Mutating a minibinder against dynein light chain

The starting design is an 88-residue minibinder that lays two strands along an exposed strand of its target, dynein light chain from leotiomyceta, while two helices cover one face of the junction. All structures and binding changes described here come from computer prediction, with no laboratory measurement.

Target sequence: MEQPLVKATNNVEDKDSEKPDRLDAQVKSADMNEDMQQEAIDVAQEAMNKFNIEKDIAHHIKKTFDDRKGATWHCIVGRNFGSFVTHETKHFIYFYLGHVAILLFKTQ

Starting binder sequence: MSKREKELLKKFEEALKNLEKVRKAMGFSDEEYEFYKKQMEKMYEKALKNKNANLSVIQLPNIDADDKEEFKIIVSKDADLLVFPLKQ

Predicted complex (target, then binder):
């Protein structure tokens, strides 16, 4: 009845699917097409992997969107806040990435 | 009133409700309240005049909790953004 442990890999915990470092994203409010929403989440995840300071994270997201989609984007990164925003239609998203709130929108 | 104008008005009214919550929590003077209200009016008017613009409101966090820290309101120079209770 003794099974060689070398072959008992049936219970491996190596999740073969994912990057263990991706944070959970929760879109709270959006006026933005779905592909762009996903791009915002992806860029935010990249920024949070690279930077620890909220100001640096926000700057990275803003600069990336300015470069890819044209100026002018604005980004605020924090814990919790309410806001009132005038923005270009279809260019607004507010989402959580982990415990961090991210507001991203475009103005002319 | 168009459908767009009705939706913008609804957003503006929602934003005013948030401002009242902040007023109660922070004890705004009448002058402070009117200043922020005027900024919101400018933002609303800006959206009405530009068909490519929209308004969005993010609900305030629960500001009637026991948190006694001062909240800082951020108003953008171009009247595009007003942010309520932002912790540094």
């Amino acid at each position: 009845m003794e099974q060689p442990l070398v072959k008992a890999t049936n219970n491996v915990e190596d999740k073969d699917s994912e990057k263990p470092d991706r944070l959970d994203a929760q879109v709270k409010s959006a006026d933005m097409n779905e592909d762009m929403q996903q791009e915002a989440i992806d860029v935010a995840q990249e920024a949070m992997n690279k930077f620890n300071i909220e100001k640096d994270i926000a700057h990275h997201i803003k600069k990336t969107f300015d470069d890819r989609k044209g100026a002018t984007w604005h980004c605020i990164v924090g814990r919790n806040f309410g806001s009132f925003v005038t923005h270009e239609t279809k260019h607004f998203i507010y989402f959580y990435l982990g415990h961090v709130a991210i507001l991203l929108f475009k103005t002319q | 009133m168009s459908k767009r104008e009705k939706e913008l008005l609804k957003k503006f009214e929602e934003a005013l409700k948030n401002l009242e919550k902040v007023r109660k929590a922070m004890g705004f003077s009448d002058e402070e309240y009117e200043f922020y209200k005027k900024q919101m009016e400018k933002m609303y008017e800006k959206a009405l005049k530009n068909k490519n613009a929209n308004l969005s409101v993010i609900q305030l966090p629960n500001i009637d909790a026991d948190d006694k820290e001062e909240f800082k309101i951020i108003v953008s120079k171009d009247a595009d953004l007003l942010v309520f209770p932002l912790k540094q």

Binder strands 1 and 3 form backbone hydrogen bonds along target G82 to H87. Binder F12, A15, M40, M43, L55 and V57 surround target F84, while binder S56, I58 and L81 face a hydrophobic surface that includes target F92, Y94, L103 and F105. Each candidate mutates the binder and is compared with the reference, the best design so far.

The first candidate is A15G, in helix 1, where alanine rests against target F84. Predicted binding is essentially unchanged, so the reference stays. Glycine only grazes the ring, suggesting that the methyl group contributes little.

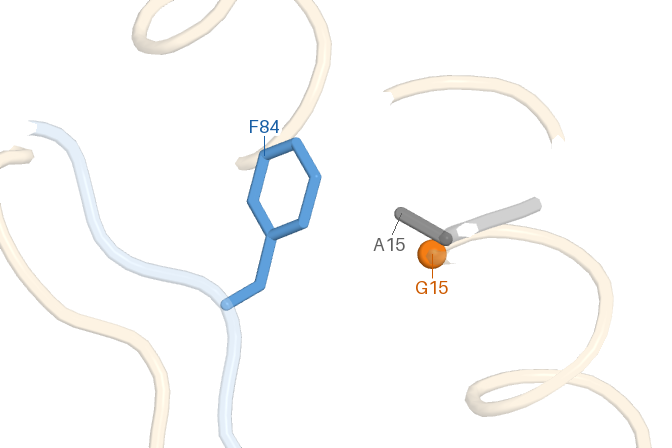
A15G beside target F84, with the old side chain gray, the new residue orange and target residues blue. Each close-up shows one of several predicted models, with close polar atoms joined by dashes; the discussion ignores those that don't recur across predictions.

Next come A47N, L55T and V83Q. A47 in helix 2 brushes target T86, L55 in strand 1 touches target F84 and T86, and V83 in strand 3 meets target F81. The set is predicted to weaken binding greatly. No reliable pose emerges, perhaps because polar groups replace hydrophobic ones on both strands.

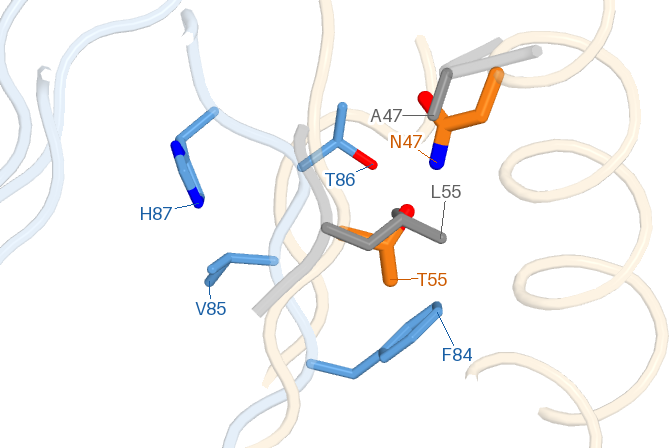
L55T and A47N near target F84 to H87.

S56L, A79D and P85K follow. S56 in strand 1 hydrogen-bonds to target H87 and touches target F92, loop residue A79 skims target T86, and P85 in strand 3 skims target N80 and F81. This candidate is predicted to bind more tightly and becomes the reference. L56 trades the side-chain hydrogen bond for contact with target V85, F92 and L103. K85 forms a salt bridge with target E54 and bonds to the backbone of target V77, while binder L86 gains a backbone bond to target N80. Burial, charge pairing and longer strand pairing may all contribute.

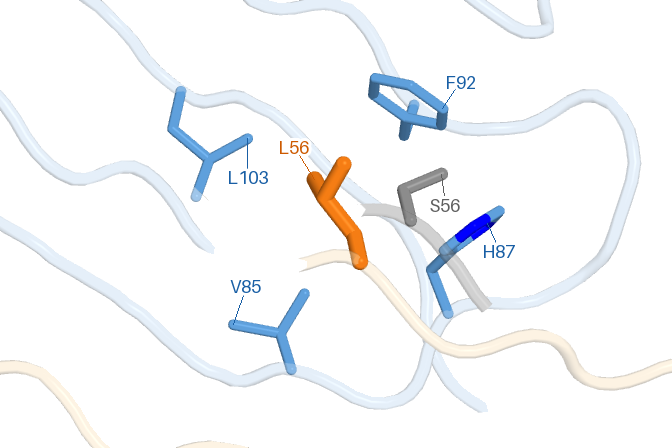
S56L among target V85, H87, F92 and L103.

N54D, D80V and L81A alter residues touching target H87, target T107, and target V85 and F105, respectively. The computed effect is neutral, and the reference stands. Positions 54 and 80 keep their backbone bonds, and V80 reaches target F105 as A81 leaves it, a possible compensation.

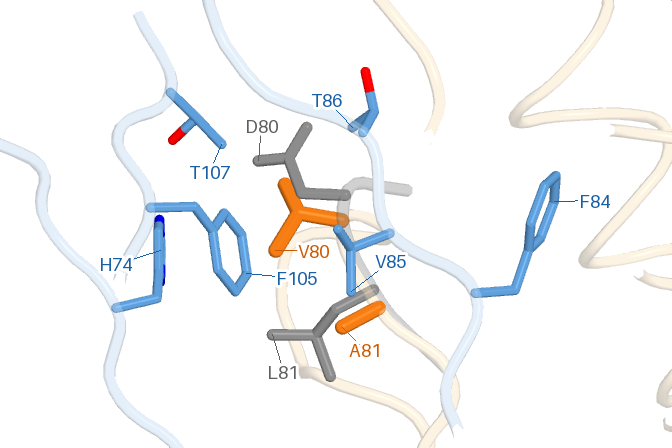
D80V and L81A near target V85, F105 and T107.

I58L changes a strand 1 residue lying against target G82, S83 and Y94. It is expected to hurt binding. Leucine keeps the backbone bond to target S83 and touches target Y94 and L103, but no longer nestles against the target strand. Isoleucine's branching may fit better.

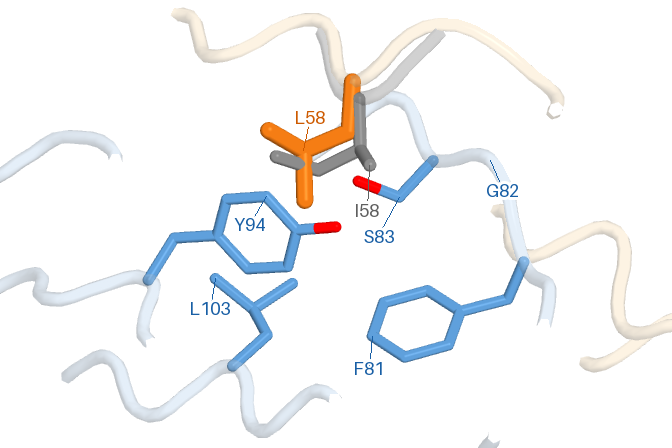
I58L near target G82, S83, Y94 and L103.

In strand 3, L81V, V83L and F84Y come together. L81 touches target V85 and F105, V83 touches target I76 and F81, and binder F84 pairs with the backbone of target G82. Predicted binding holds steady, and none is kept. Those contacts persist, suggesting tolerance for conservative swaps.

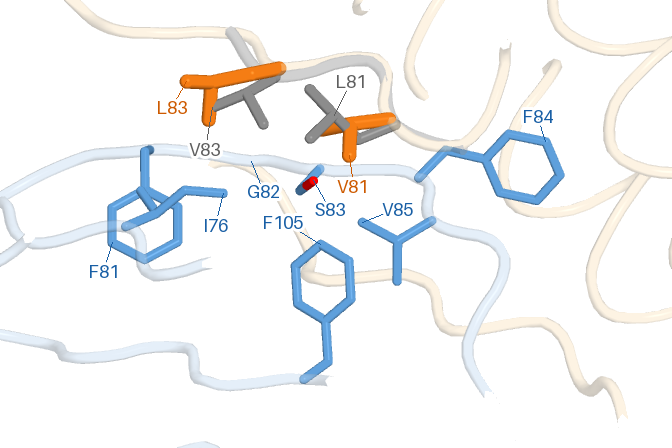
L81V and V83L near target I76, F81, V85 and F105.

F84W enlarges the binder residue paired with target G82. No real change in binding is predicted, so phenylalanine stays. Tryptophan adds contact with target G82 and S83, but the retained backbone bond probably matters more.

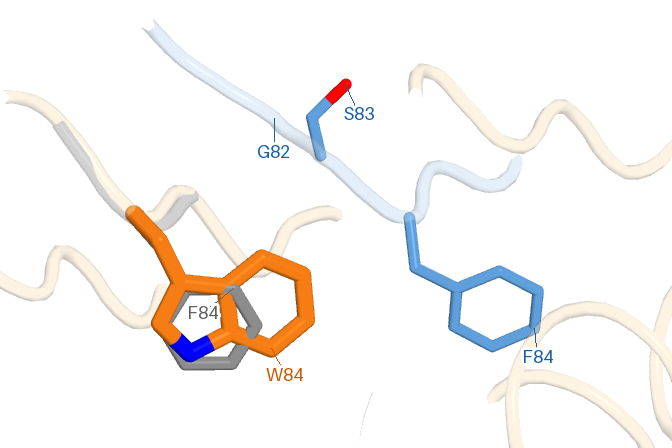
Binder F84W beside target G82, S83 and F84.

A15L replaces the alanine against target F84. The candidate is predicted to bind far more weakly. Leucine still touches the ring, but binder L55 loses target T86, so the extra bulk may crowd this cluster.

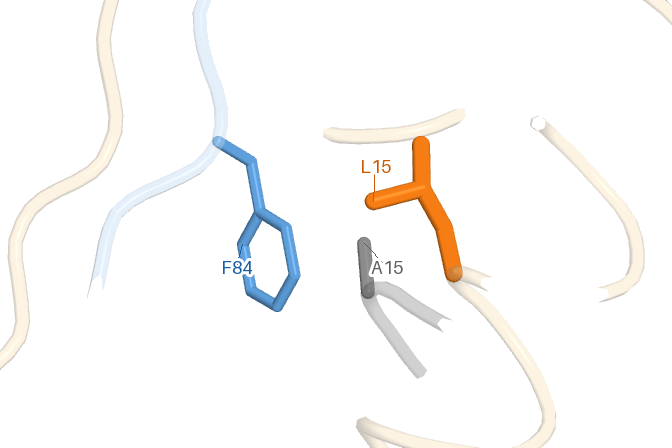
A15L beside target F84.

S76N changes a loop residue with no consistent target contact. It is computed to be favorable and joins the reference. Asparagine only brushes target H74, which hardly explains the gain.

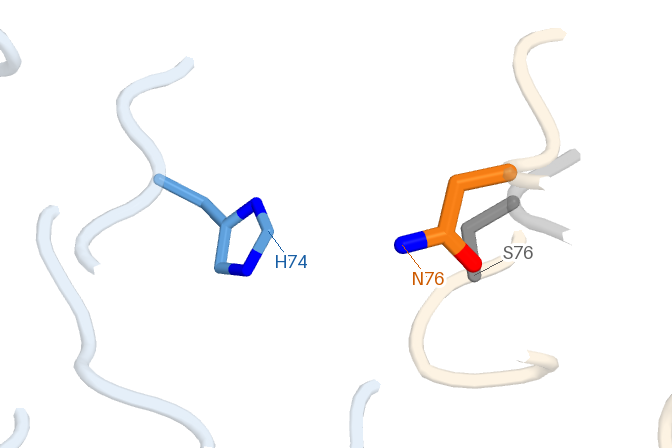
S76N near target H74.

L55M, F84Y and K85R alter, respectively, the leucine against target F84, the backbone partner of target G82 and the lysine paired with target E54. Together they are predicted to weaken binding sharply. M55 leaves target F84, Y84 and R85 disengage, and binder L86 loses its backbone bond. F84Y was tolerated in an earlier set, so the other two are likelier causes.

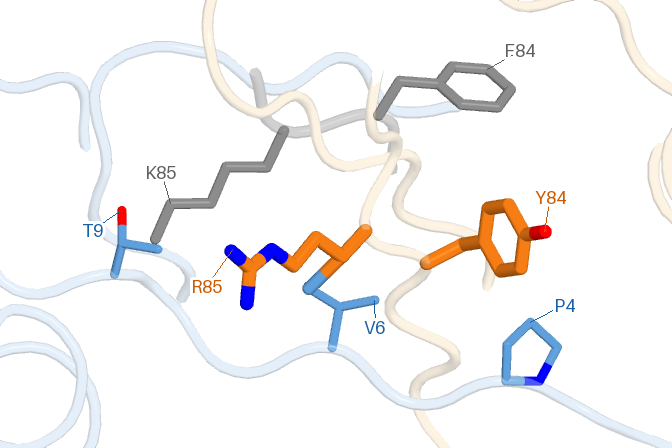
K85R and F84Y near target P4, V6 and T9, with the old binder laid onto the new pose.

M40W replaces a helix 2 methionine touching target F84. It is computed to be strongly unfavorable. Tryptophan keeps that contact, so the cause is unclear, though a rigid ring may fit less well than a flexible chain.

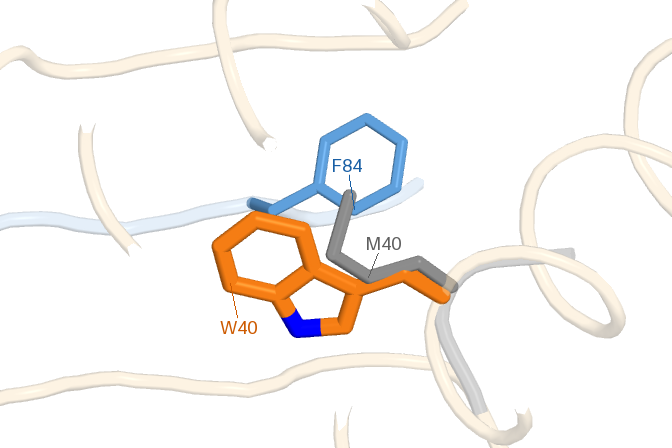
M40W beside target F84.

Another candidate combines L55K, L81H and L82M. L55 touches target F84, L82 pairs with that residue's backbone, and L81 meets target H74, V85 and F105. It is predicted to bind much more weakly. K55 gains a salt bridge to target D31 and a backbone bond to target H87, but binder N52, N54 and L56 lose their backbone pairing. Strand 1 appears to slip out of register.

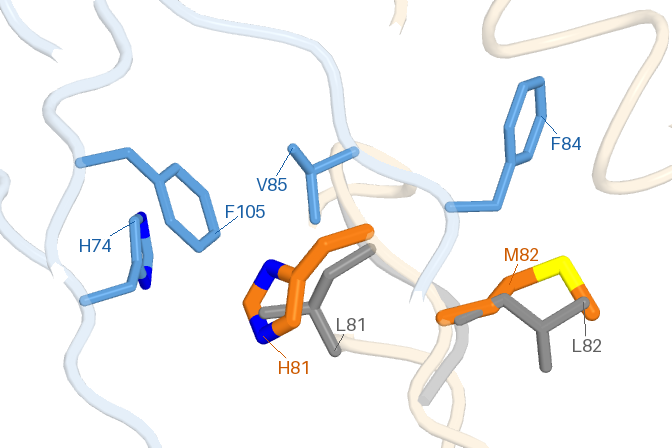
L81H and L82M near target H74, F84, V85 and F105.

M40F, M43G and A53L change both helix 2 methionines against target F84 and a strand 1 alanine skimming target T86, H87 and T89. The set is expected to hurt binding badly. F40 retains target F84 and L53 reaches target T86 and E88, but G43 loses target F84 and V85, possibly leaving a cavity.

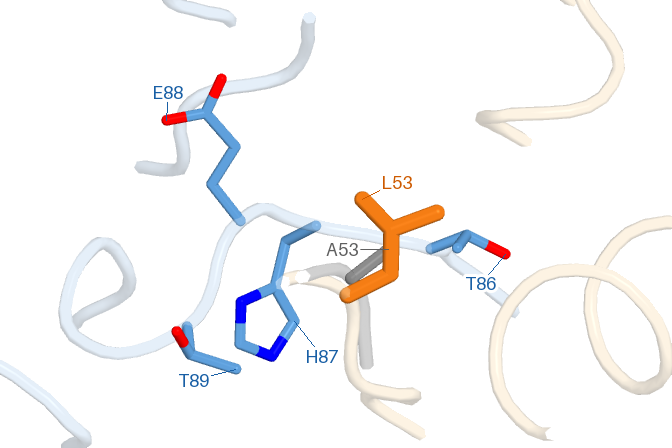
A53L near target T86 to T89.

M43S, N54Y and L56I replace residues touching target F84 and V85, target H87, and target V85 and F92, respectively. They are computed to be highly unfavorable. With no dependable pose, the cause is uncertain, though losing methionine's hydrophobic cover is plausible.

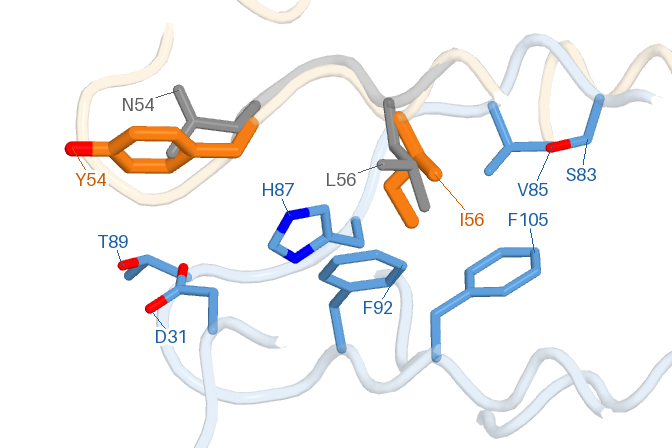
L56I and N54Y near target V85, H87 and F92.

M43E, on its own, replaces the methionine against target F84 and V85. It is predicted to weaken binding greatly. Glutamate still touches target F84 and hydrogen-bonds to target T86, but binder D80 loses its backbone bond to that threonine. The new bonds probably cannot repay placing a charge in a hydrophobic cluster.

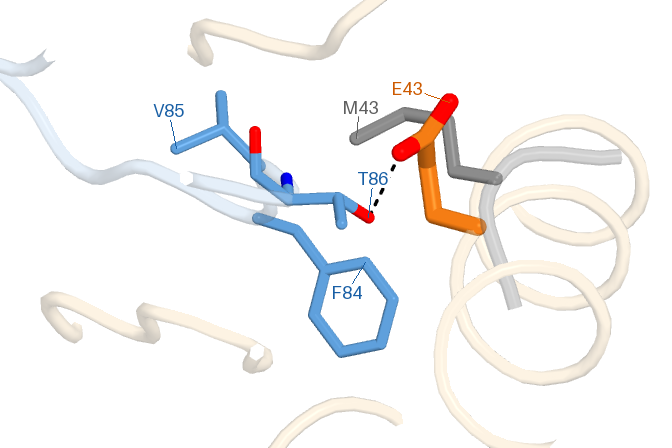
M43E beside target F84, V85 and T86.

N52K, D80V and Q88N all lie in loops. N52 and D80 pair with the backbones of target T89 and T86, respectively, while Q88 has no lasting contact. This candidate is predicted to bind far more weakly. K52 keeps its bond, whereas V80 loses its own and moves against target V85 and F105. D80V was tolerated earlier with L81A and N54D, so context may matter.

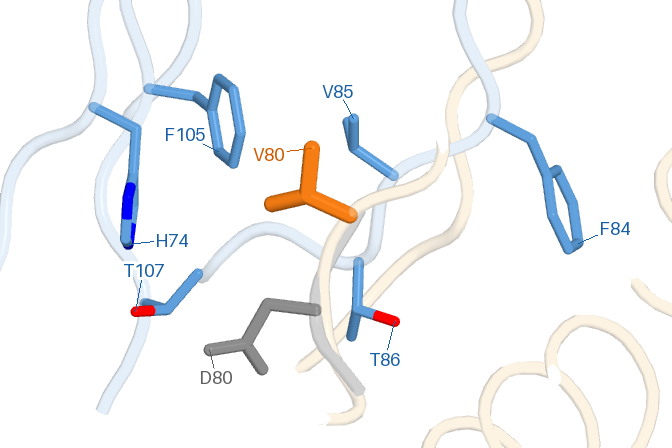
D80V near target V85, T86, F105 and T107.

A15G, F71I and D79F change the alanine against target F84, a strand 2 residue off the interface, and a loop residue skimming target T86. The combination is predicted to strengthen binding and becomes the reference. None of the new residues makes substantial contact, although binder M43 and D80 engage target T86 more closely. The benefit may be indirect, and no single mutation can be credited.

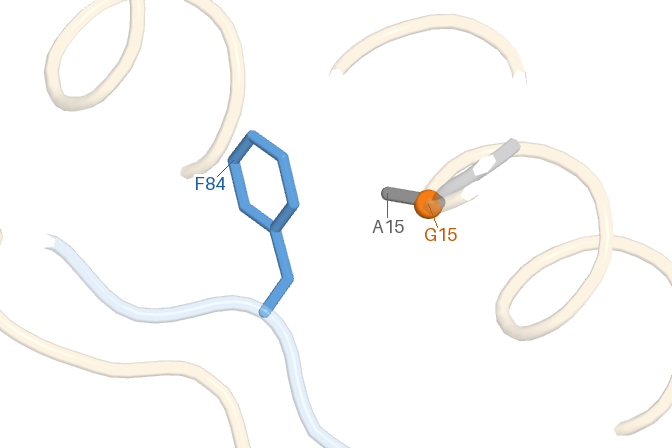
A15G beside target F84.

I58L, L82M and F84Y alter the isoleucine against target Y94 and L103 and the backbone partners of target F84 and G82. They are expected to hurt binding. Their backbone bonds survive, and L58 and Y84 touch target G82 as binder L60 loses it. The decline matches that of I58L alone, making it the likeliest cause.

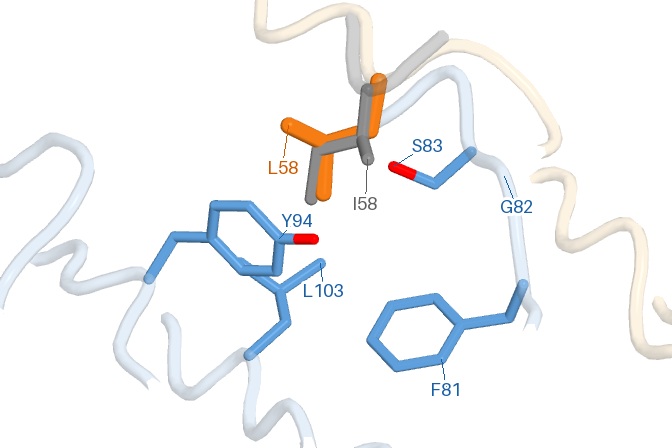
I58L among target G82, S83, Y94 and L103.

G15D replaces the glycine that grazes target F84. It is computed to be very unfavorable. No trustworthy pose remains, and, as with leucine, space is probably short, with charge an added burden.

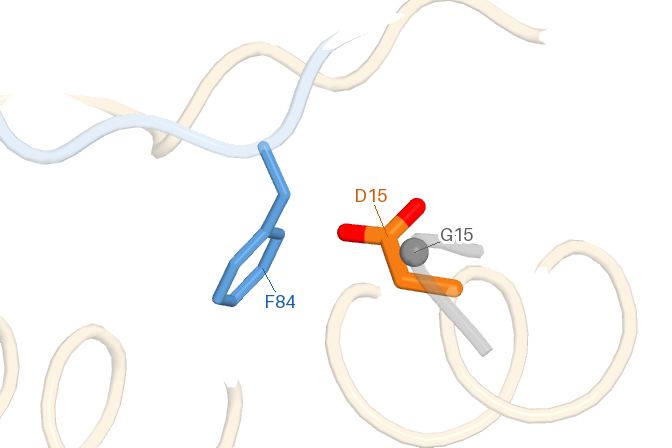
G15D beside target F84, with the variant laid onto the earlier design's pose.

The best design carries A15G, S56L, F71I, S76N, A79F and P85K, and is predicted to bind far more tightly than the start, with a confidently modelled interface.

Final binder sequence: MSKREKELLKKFEEGLKNLEKVRKAMGFSDEEYEFYKKQMEKMYEKALKNKNANLLVIQLPNIDADDKEEIKIIVNKDFDLLVFKLKQ

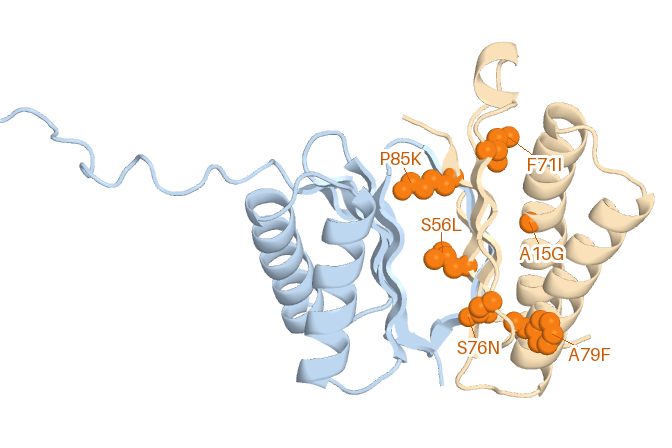
The final complex, with the target pale blue, the binder pale orange and side chains that differ from the start as orange spheres.

The predictions favor a binder whose strands 1 and 3 keep their backbone pairing along target N80 to T89. Around target F84, they favor methionines at binder positions 40 and 43, leucine at 55, and glycine or alanine at 15. On the other face, they favor binder L56 against target V85 and F92, isoleucine over leucine at 58, aliphatic residues at 81 and 83, and K85 reaching target E54, although L56 and K85 were only introduced together. Binder position 84 accepts different aromatic rings, and asparagine is preferred at 76 for unclear reasons. The changes to avoid are added bulk or charge around target F84, removal of its hydrophobic cover, and new side-chain contacts that come at the cost of backbone pairing.